User: A glutamate sits on a helix near the start of my target, a bacterial polymerase beta nucleotidyltransferase domain-containing protein. How does this nanobody meet it and the surface around it?

Target: MQIRERDLKILQAIFSRFASVRRVLLFGSRATGTARRASDIDLAVVAPEMSPSEWTELAEQVEESSIIYRIDLVRLDTLPEGTLKEYILREGIPIYQAGES

Starting nanobody: QVQLVETGGGLVQAGGSLRLSCVASGGSSSSLITGWFRQAPGKERDFVAGIFSGGTTTYYQDSVKGRFTISRDNAKNTVYLQMNSLKPEDTAVYYCKAIYYDYDSSGGLYSVWGRGTLVTVSS

Expert: Numbering sequentially along each chain, that is the target's Glu5, which hydrogen-bonds to the binder's CDR2 loop. Its helix also carries Leu8, Lys9 and Gln12. Nearby, the target's strand residues Leu26, Ile93, Pro94 and Ile95 offer a nonpolar surface to the binder's loops and framework, and the target's Glu91 pairs with the binder's Lys97. All the structures and binding effects here are computed, so however reasonable they seem, none is a measurement.

Each mutant is compared with the template, the best design up to that point.

User: What does valine in place of Gly108 do?

Expert: This CDR3 glycine only grazes the target's Asp40. The change brings a predicted loss, and the mutant cannot be placed reliably on the target. The loop may need glycine's flexibility here.

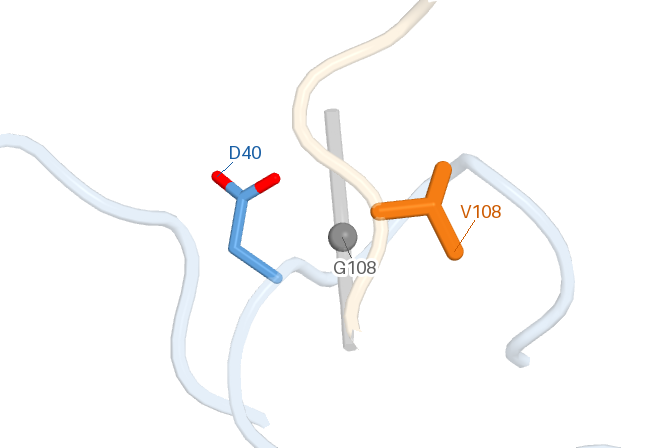
Valine in place of Gly108, overlaid on the template's pose near target Asp40, with the old side chain gray, the new one orange and target residues blue. These views use one predicted model apiece and draw its polar contacts as dashes; the text goes by what most predictions agree on, which may be fewer bonds.

User: And valine in place of Ile99?

Expert: Ile99, in CDR3, rests against the target's Leu26 and Ile93. Predicted binding is stronger, so this mutant becomes the template. Valine keeps the nonpolar contact with Leu26 and gives up Ile93, which leaves the gain unexplained by contacts alone.

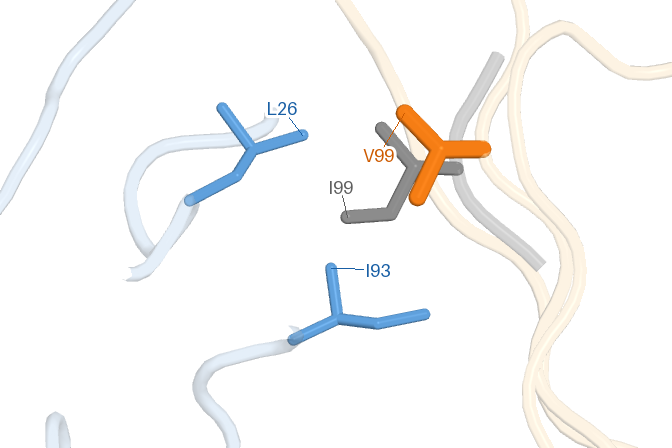
Valine in place of Ile99, with target Leu26 and Ile93.

User: How about alanine in place of Ser111?

Expert: That CDR3 serine hydrogen-bonds to the target's Ser29. Predicted affinity decreases. The mutant's position is uncertain, but alanine has no hydroxyl, so losing that bond is a plausible cause.

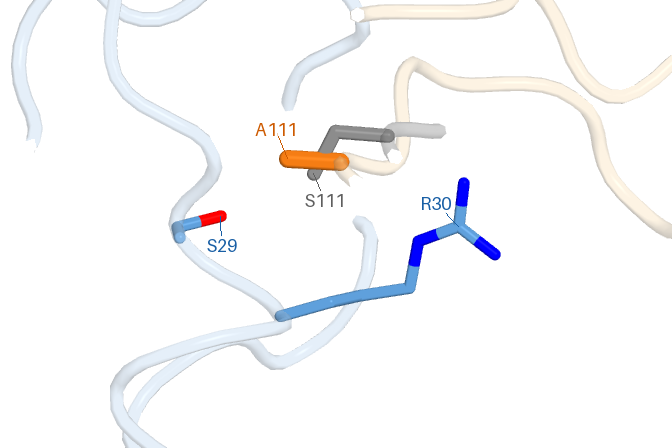
Alanine in place of Ser111, with target Ser29 and Arg30.

User: What happens with tyrosine in place of Gly107?

Expert: Gly107, also in CDR3, uses its backbone to hydrogen-bond to the target's Arg30. The change is predicted to be very damaging, and no dependable binding geometry emerges. A bulky ring may crowd the loop or bend its backbone away.

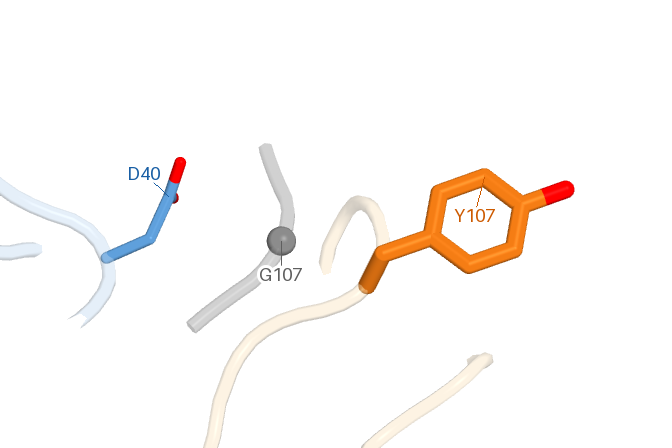
Tyrosine in place of Gly107, overlaid on the template's pose near target Asp40.

User: What about aspartate in place of Tyr101?

Expert: This CDR3 tyrosine lies against the target's Arg4 and Tyr69 and hydrogen-bonds to the latter. Predicted binding is much weaker, with no trustworthy pose. Despite the arginine nearby, a short, charged side chain may be costly to shield from water here.

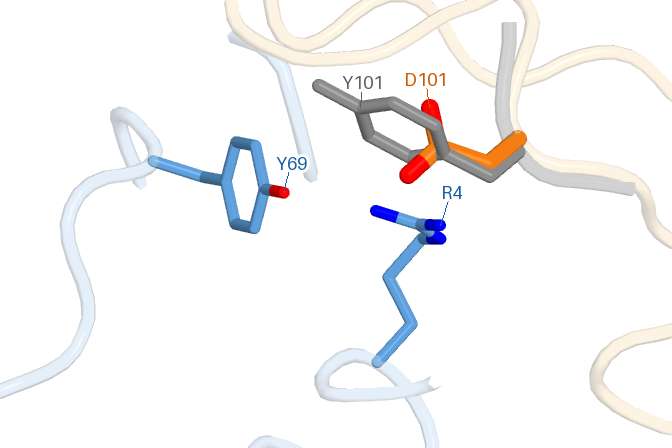
Aspartate in place of Tyr101, overlaid on the template's pose near target Arg4 and Tyr69.

User: Suppose the binder has threonine in place of Phe52, glutamine in place of Tyr103 and threonine in place of Ser106.

Expert: Phe52, in CDR2, nestles among the target's Glu5, Leu8, Gln12 and Ile95. In CDR3, Tyr103 leans on and hydrogen-bonds to the target's Arg4, and the Ser106 backbone bonds to the target's Arg70. Together the changes are predicted to destabilize the complex, and the pose is unresolved. Removing two aromatic rings could cost packing, but no single change can be blamed.

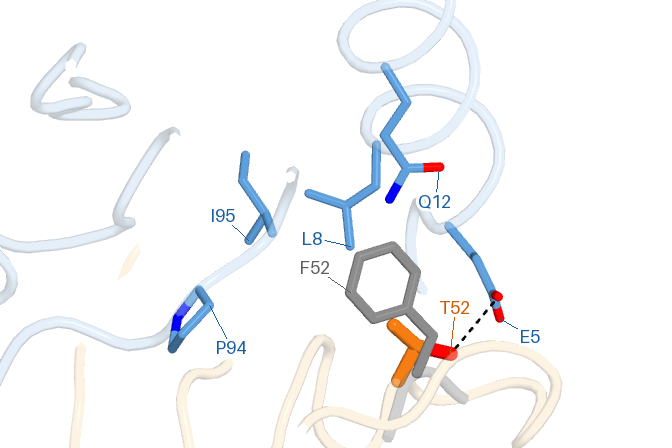
Threonine in place of Phe52, with target Glu5, Leu8, Gln12, Pro94 and Ile95.

User: And aspartate in place of Phe52, on its own?

Expert: The ring it replaces bridges the target's helix and Ile95 on the strand. The predicted loss is large, and the binder finds no convincing placement. Aspartate would put a negative charge near the target's Glu5 and nonpolar Leu8, probably a poor match for both.

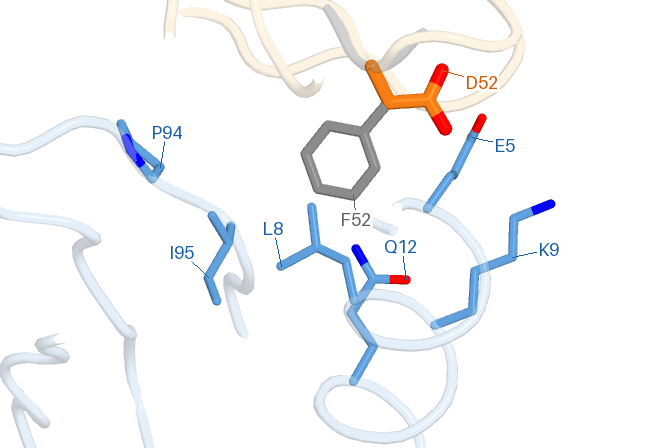
Aspartate in place of Phe52, overlaid on the template's pose near target Glu5, Leu8, Gln12 and Ile95.

User: What does serine in place of Phe52 do?

Expert: The same helix and strand contacts are at stake. Predicted affinity decreases sharply, again without a reliable pose. Serine is neutral, so charge is unlikely to be the whole story, and the missing nonpolar bulk probably matters.

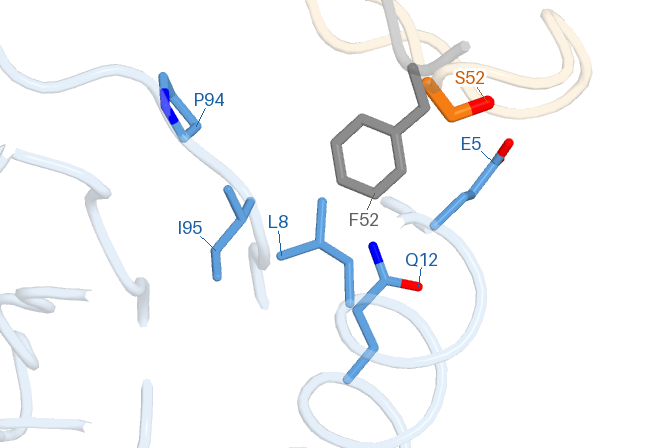
Serine in place of Phe52, overlaid on the template's pose near target Glu5, Leu8, Gln12 and Ile95.

User: How about serine in place of Thr56, phenylalanine in place of Tyr101 and glycine in place of Tyr103?

Expert: Thr56, in CDR2, has no consistent partner. Both tyrosines touch the target's Arg4, with Tyr101 hydrogen-bonded to Tyr69 and Tyr103 to Arg4 itself. The set is predicted to destabilize the complex severely, leaving the pose in doubt. Two lost hydroxyls, a lost ring or a floppier loop could each contribute.

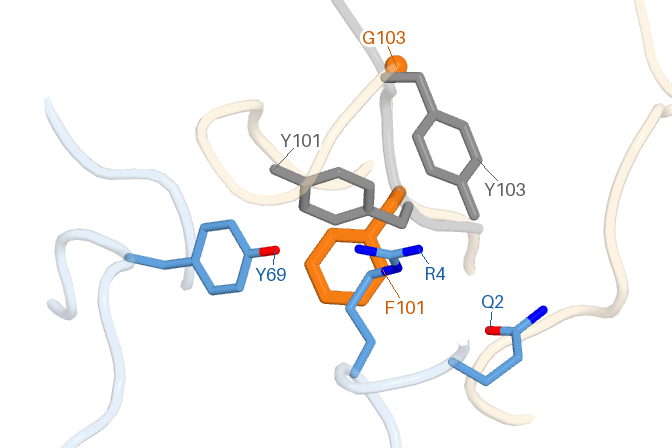
Phenylalanine in place of Tyr101 and glycine in place of Tyr103, overlaid on the template's pose near target Gln2, Arg4 and Tyr69.

User: What about tryptophan in place of Tyr110?

Expert: This CDR3 tyrosine just brushes the target's Ser29 and Arg30. Predicted binding is weaker. The new contacts are uncertain, and such light original ones explain little, though the larger ring may fit awkwardly.

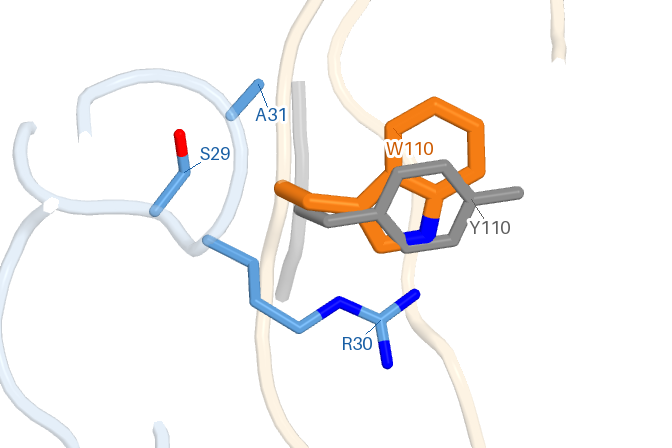
Tryptophan in place of Tyr110, with target Ser29, Arg30 and Ala31.

User: And threonine in place of Ser111?

Expert: This is the serine bonded to the target's Ser29. The result is a large predicted loss, with no settled pose. Threonine keeps a hydroxyl, so that group alone seems insufficient. Its extra methyl may crowd the site or turn the hydroxyl away.

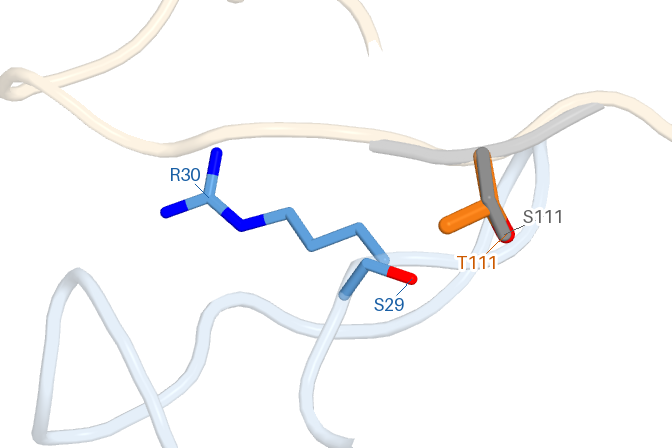
Threonine in place of Ser111, overlaid on the template's pose near target Ser29 and Arg30.

User: What happens with alanine in place of Gly54, tryptophan in place of Thr57 and threonine in place of Tyr101?

Expert: In CDR2, the Gly54 backbone bonds to the target's Glu5, while Thr57 skims the target's Gln12 and Ser101. Tyr101 contacts the target's Arg4 and Tyr69. The combination is predicted to be advantageous and becomes the template.

Ala54 keeps the backbone bond, and Trp57 settles on the target's Pro94 and Ile95. Thr101 shifts to the target's Gln2 and Ile3, hydrogen-bonding to the Ile3 backbone. The binder's Phe52 now reaches Lys9, and its Tyr59 trades bonds to Gln12 and Ile95 for one to Gln97. The gain may come from any part of this rearrangement.

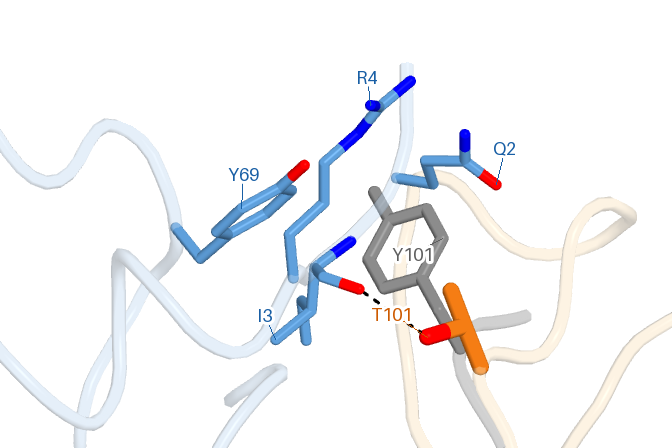
Threonine in place of Tyr101, with target Gln2, Ile3, Arg4 and Tyr69.

User: What does serine in place of Ala54 do?

Expert: Ala54 bonds to the target's Glu5 only through its backbone. Predicted affinity increases, and the serine is carried into the template. It keeps that bond and adds another from its side chain, although the binder's Tyr103 loses touch with the target's Gln2. A small hydroxyl donor suits a carboxylate, which likely explains the gain.

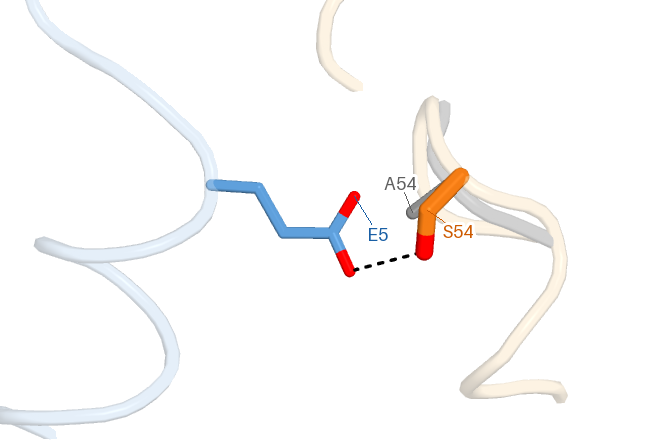
Serine in place of Ala54, with target Glu5.

User: How about leucine in place of Phe52?

Expert: The ring now touches the target's Glu5, Leu8, Lys9, Gln12 and Ile95. The change is predicted to be damaging. Leucine retains only Glu5, and the binder's Ile33 also slips off Leu8. Being nonpolar is apparently not enough without the ring's breadth.

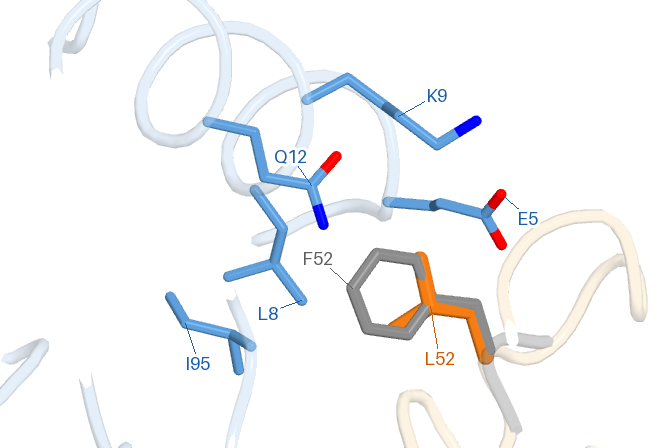
Leucine in place of Phe52, with target Glu5, Leu8, Lys9, Gln12 and Ile95.

User: And threonine in place of Trp57?

Expert: Trp57 covers the target's Gln12, Pro94, Ile95 and Ser101. The reversal is predicted to be tolerated, with binding about level, and the template keeps tryptophan. Thr57 hydrogen-bonds to the target's Lys9, and the binder's Tyr59 recovers its contacts with Gln12 and Ile95. Meanwhile the binder's Thr56 loses bonds to Glu5 and Lys9, and Phe52 lets go of Lys9. These exchanges seem to cancel, so tryptophan may not have driven the earlier gain.

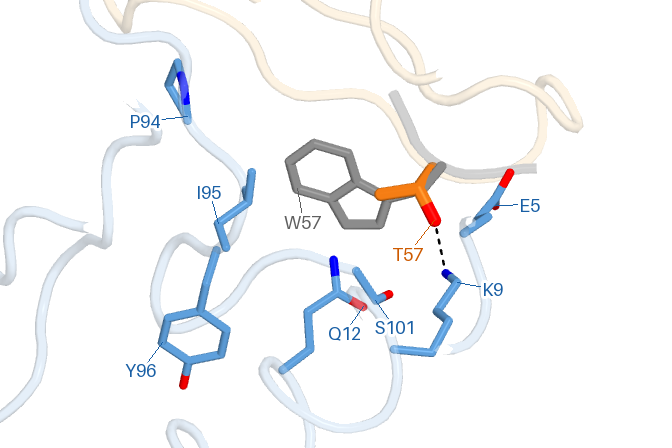
Threonine in place of Trp57, with target Lys9, Gln12, Pro94, Ile95 and Ser101.

User: What about isoleucine in place of Thr101?

Expert: The binder's Thr101 sits against the target's Gln2 and Ile3 and now hydrogen-bonds to Gln2. Predicted binding is weaker. Isoleucine touches Arg4 instead and makes no such bond, suggesting that threonine's hydroxyl helps hold the target's N-terminal segment.

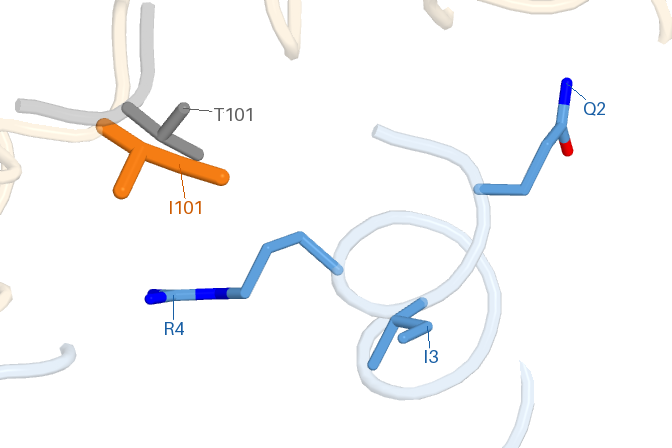
Isoleucine in place of Thr101, with target Gln2, Ile3 and Arg4.

User: What happens with phenylalanine in place of Val99?

Expert: Val99 touches only the target's Leu26. Predicted affinity is essentially unchanged, so valine stays. The ring reaches Leu26, Phe27 and Ile93, and the binder's Glu44 gains a salt bridge with the target's Arg90. There is evidently room, but the extra contacts bring no net benefit.

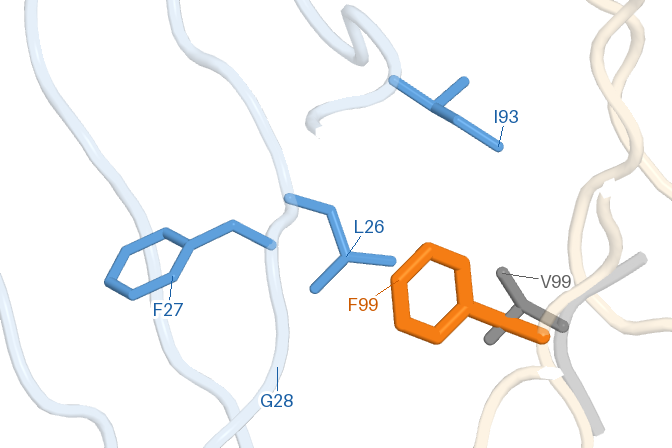
Phenylalanine in place of Val99, with target Leu26, Phe27 and Ile93.

User: How about asparagine in place of Phe52?

Expert: Phe52 spans the target's helix from Glu5 to Gln12 and reaches Ile95. A large predicted loss follows, with no credible pose. A small polar amide probably cannot cover Leu8 and Ile95 as the ring does.

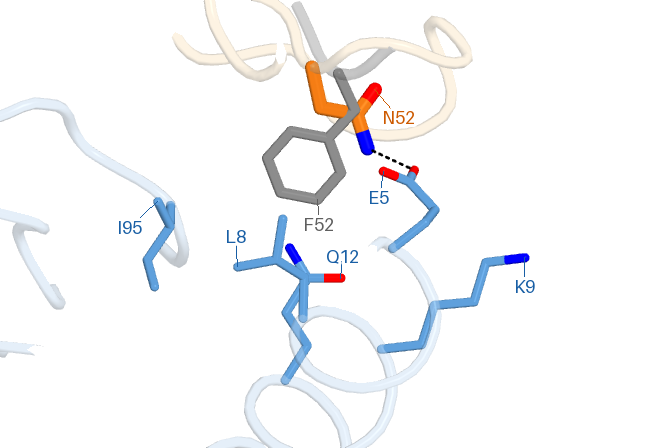
Asparagine in place of Phe52, with target Glu5, Leu8, Lys9, Gln12 and Ile95.

User: And lysine in place of Ser54?

Expert: Ser54 holds the target's Glu5 through both backbone and side chain. Predicted binding is far weaker, and the mutant's placement is unclear. Although lysine complements glutamate's charge, it may be too long for this close approach, and the target's Lys9 could repel it.

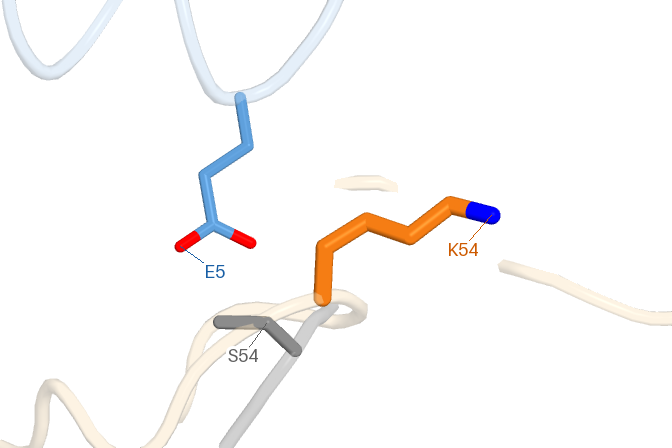
Lysine in place of Ser54, overlaid on the template's pose near target Glu5.

User: Which design comes out best overall?

Expert: It is the template with serine in place of Gly54, tryptophan in place of Thr57, valine in place of Ile99 and threonine in place of Tyr101. Its predicted binding is much stronger than the starting nanobody's, though confidence in the modelled interface is only moderate.

Its sequence: QVQLVETGGGLVQAGGSLRLSCVASGGSSSSLITGWFRQAPGKERDFVAGIFSSGTWTYYQDSVKGRFTISRDNAKNTVYLQMNSLKPEDTAVYYCKAVYTDYDSSGGLYSVWGRGTLVTVSS

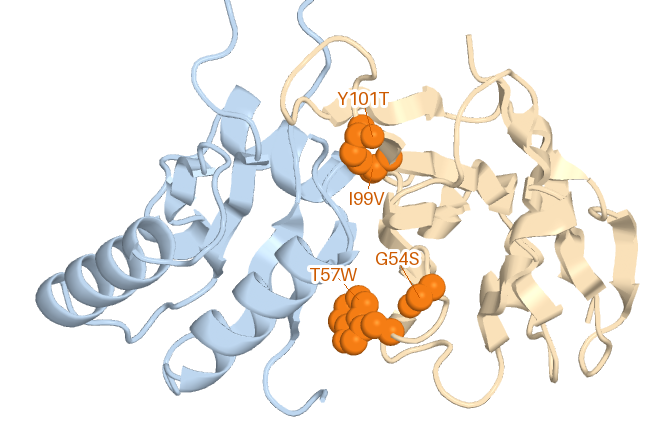
The whole final complex, with the target pale blue, the binder pale orange and side chains that differ from the start as orange spheres.

User: So what does this target want from a binder?

Expert: The predictions favor phenylalanine at binder position 52, spanning the target's first helix and Ile95, with no smaller replacement matching it. Beside it, they favor small hydrogen-bond donors around the target's Glu5: Ser54, accompanied by Ser53 and Thr56. At binder position 101, threonine suits the target's Gln2 and Ile3 better than isoleucine does.

There is more latitude at position 57, where tryptophan and threonine fare alike, and at 99, where valine or phenylalanine can cover the target's Leu26. The binder's Ile33, Phe37 and Phe47 lie on the target's Ile93 and Pro94, Lys97 and Trp113 bond to Glu91, and Lys65 pairs with Glu100, though no mutant tests these contacts.

The predictions argue against aspartate at 52 or 101, lysine at 54, and added bulk at Gly107, Gly108 or Tyr110. They also favor keeping Ser111, opposite the target's Ser29, where neither alanine nor threonine stands in well.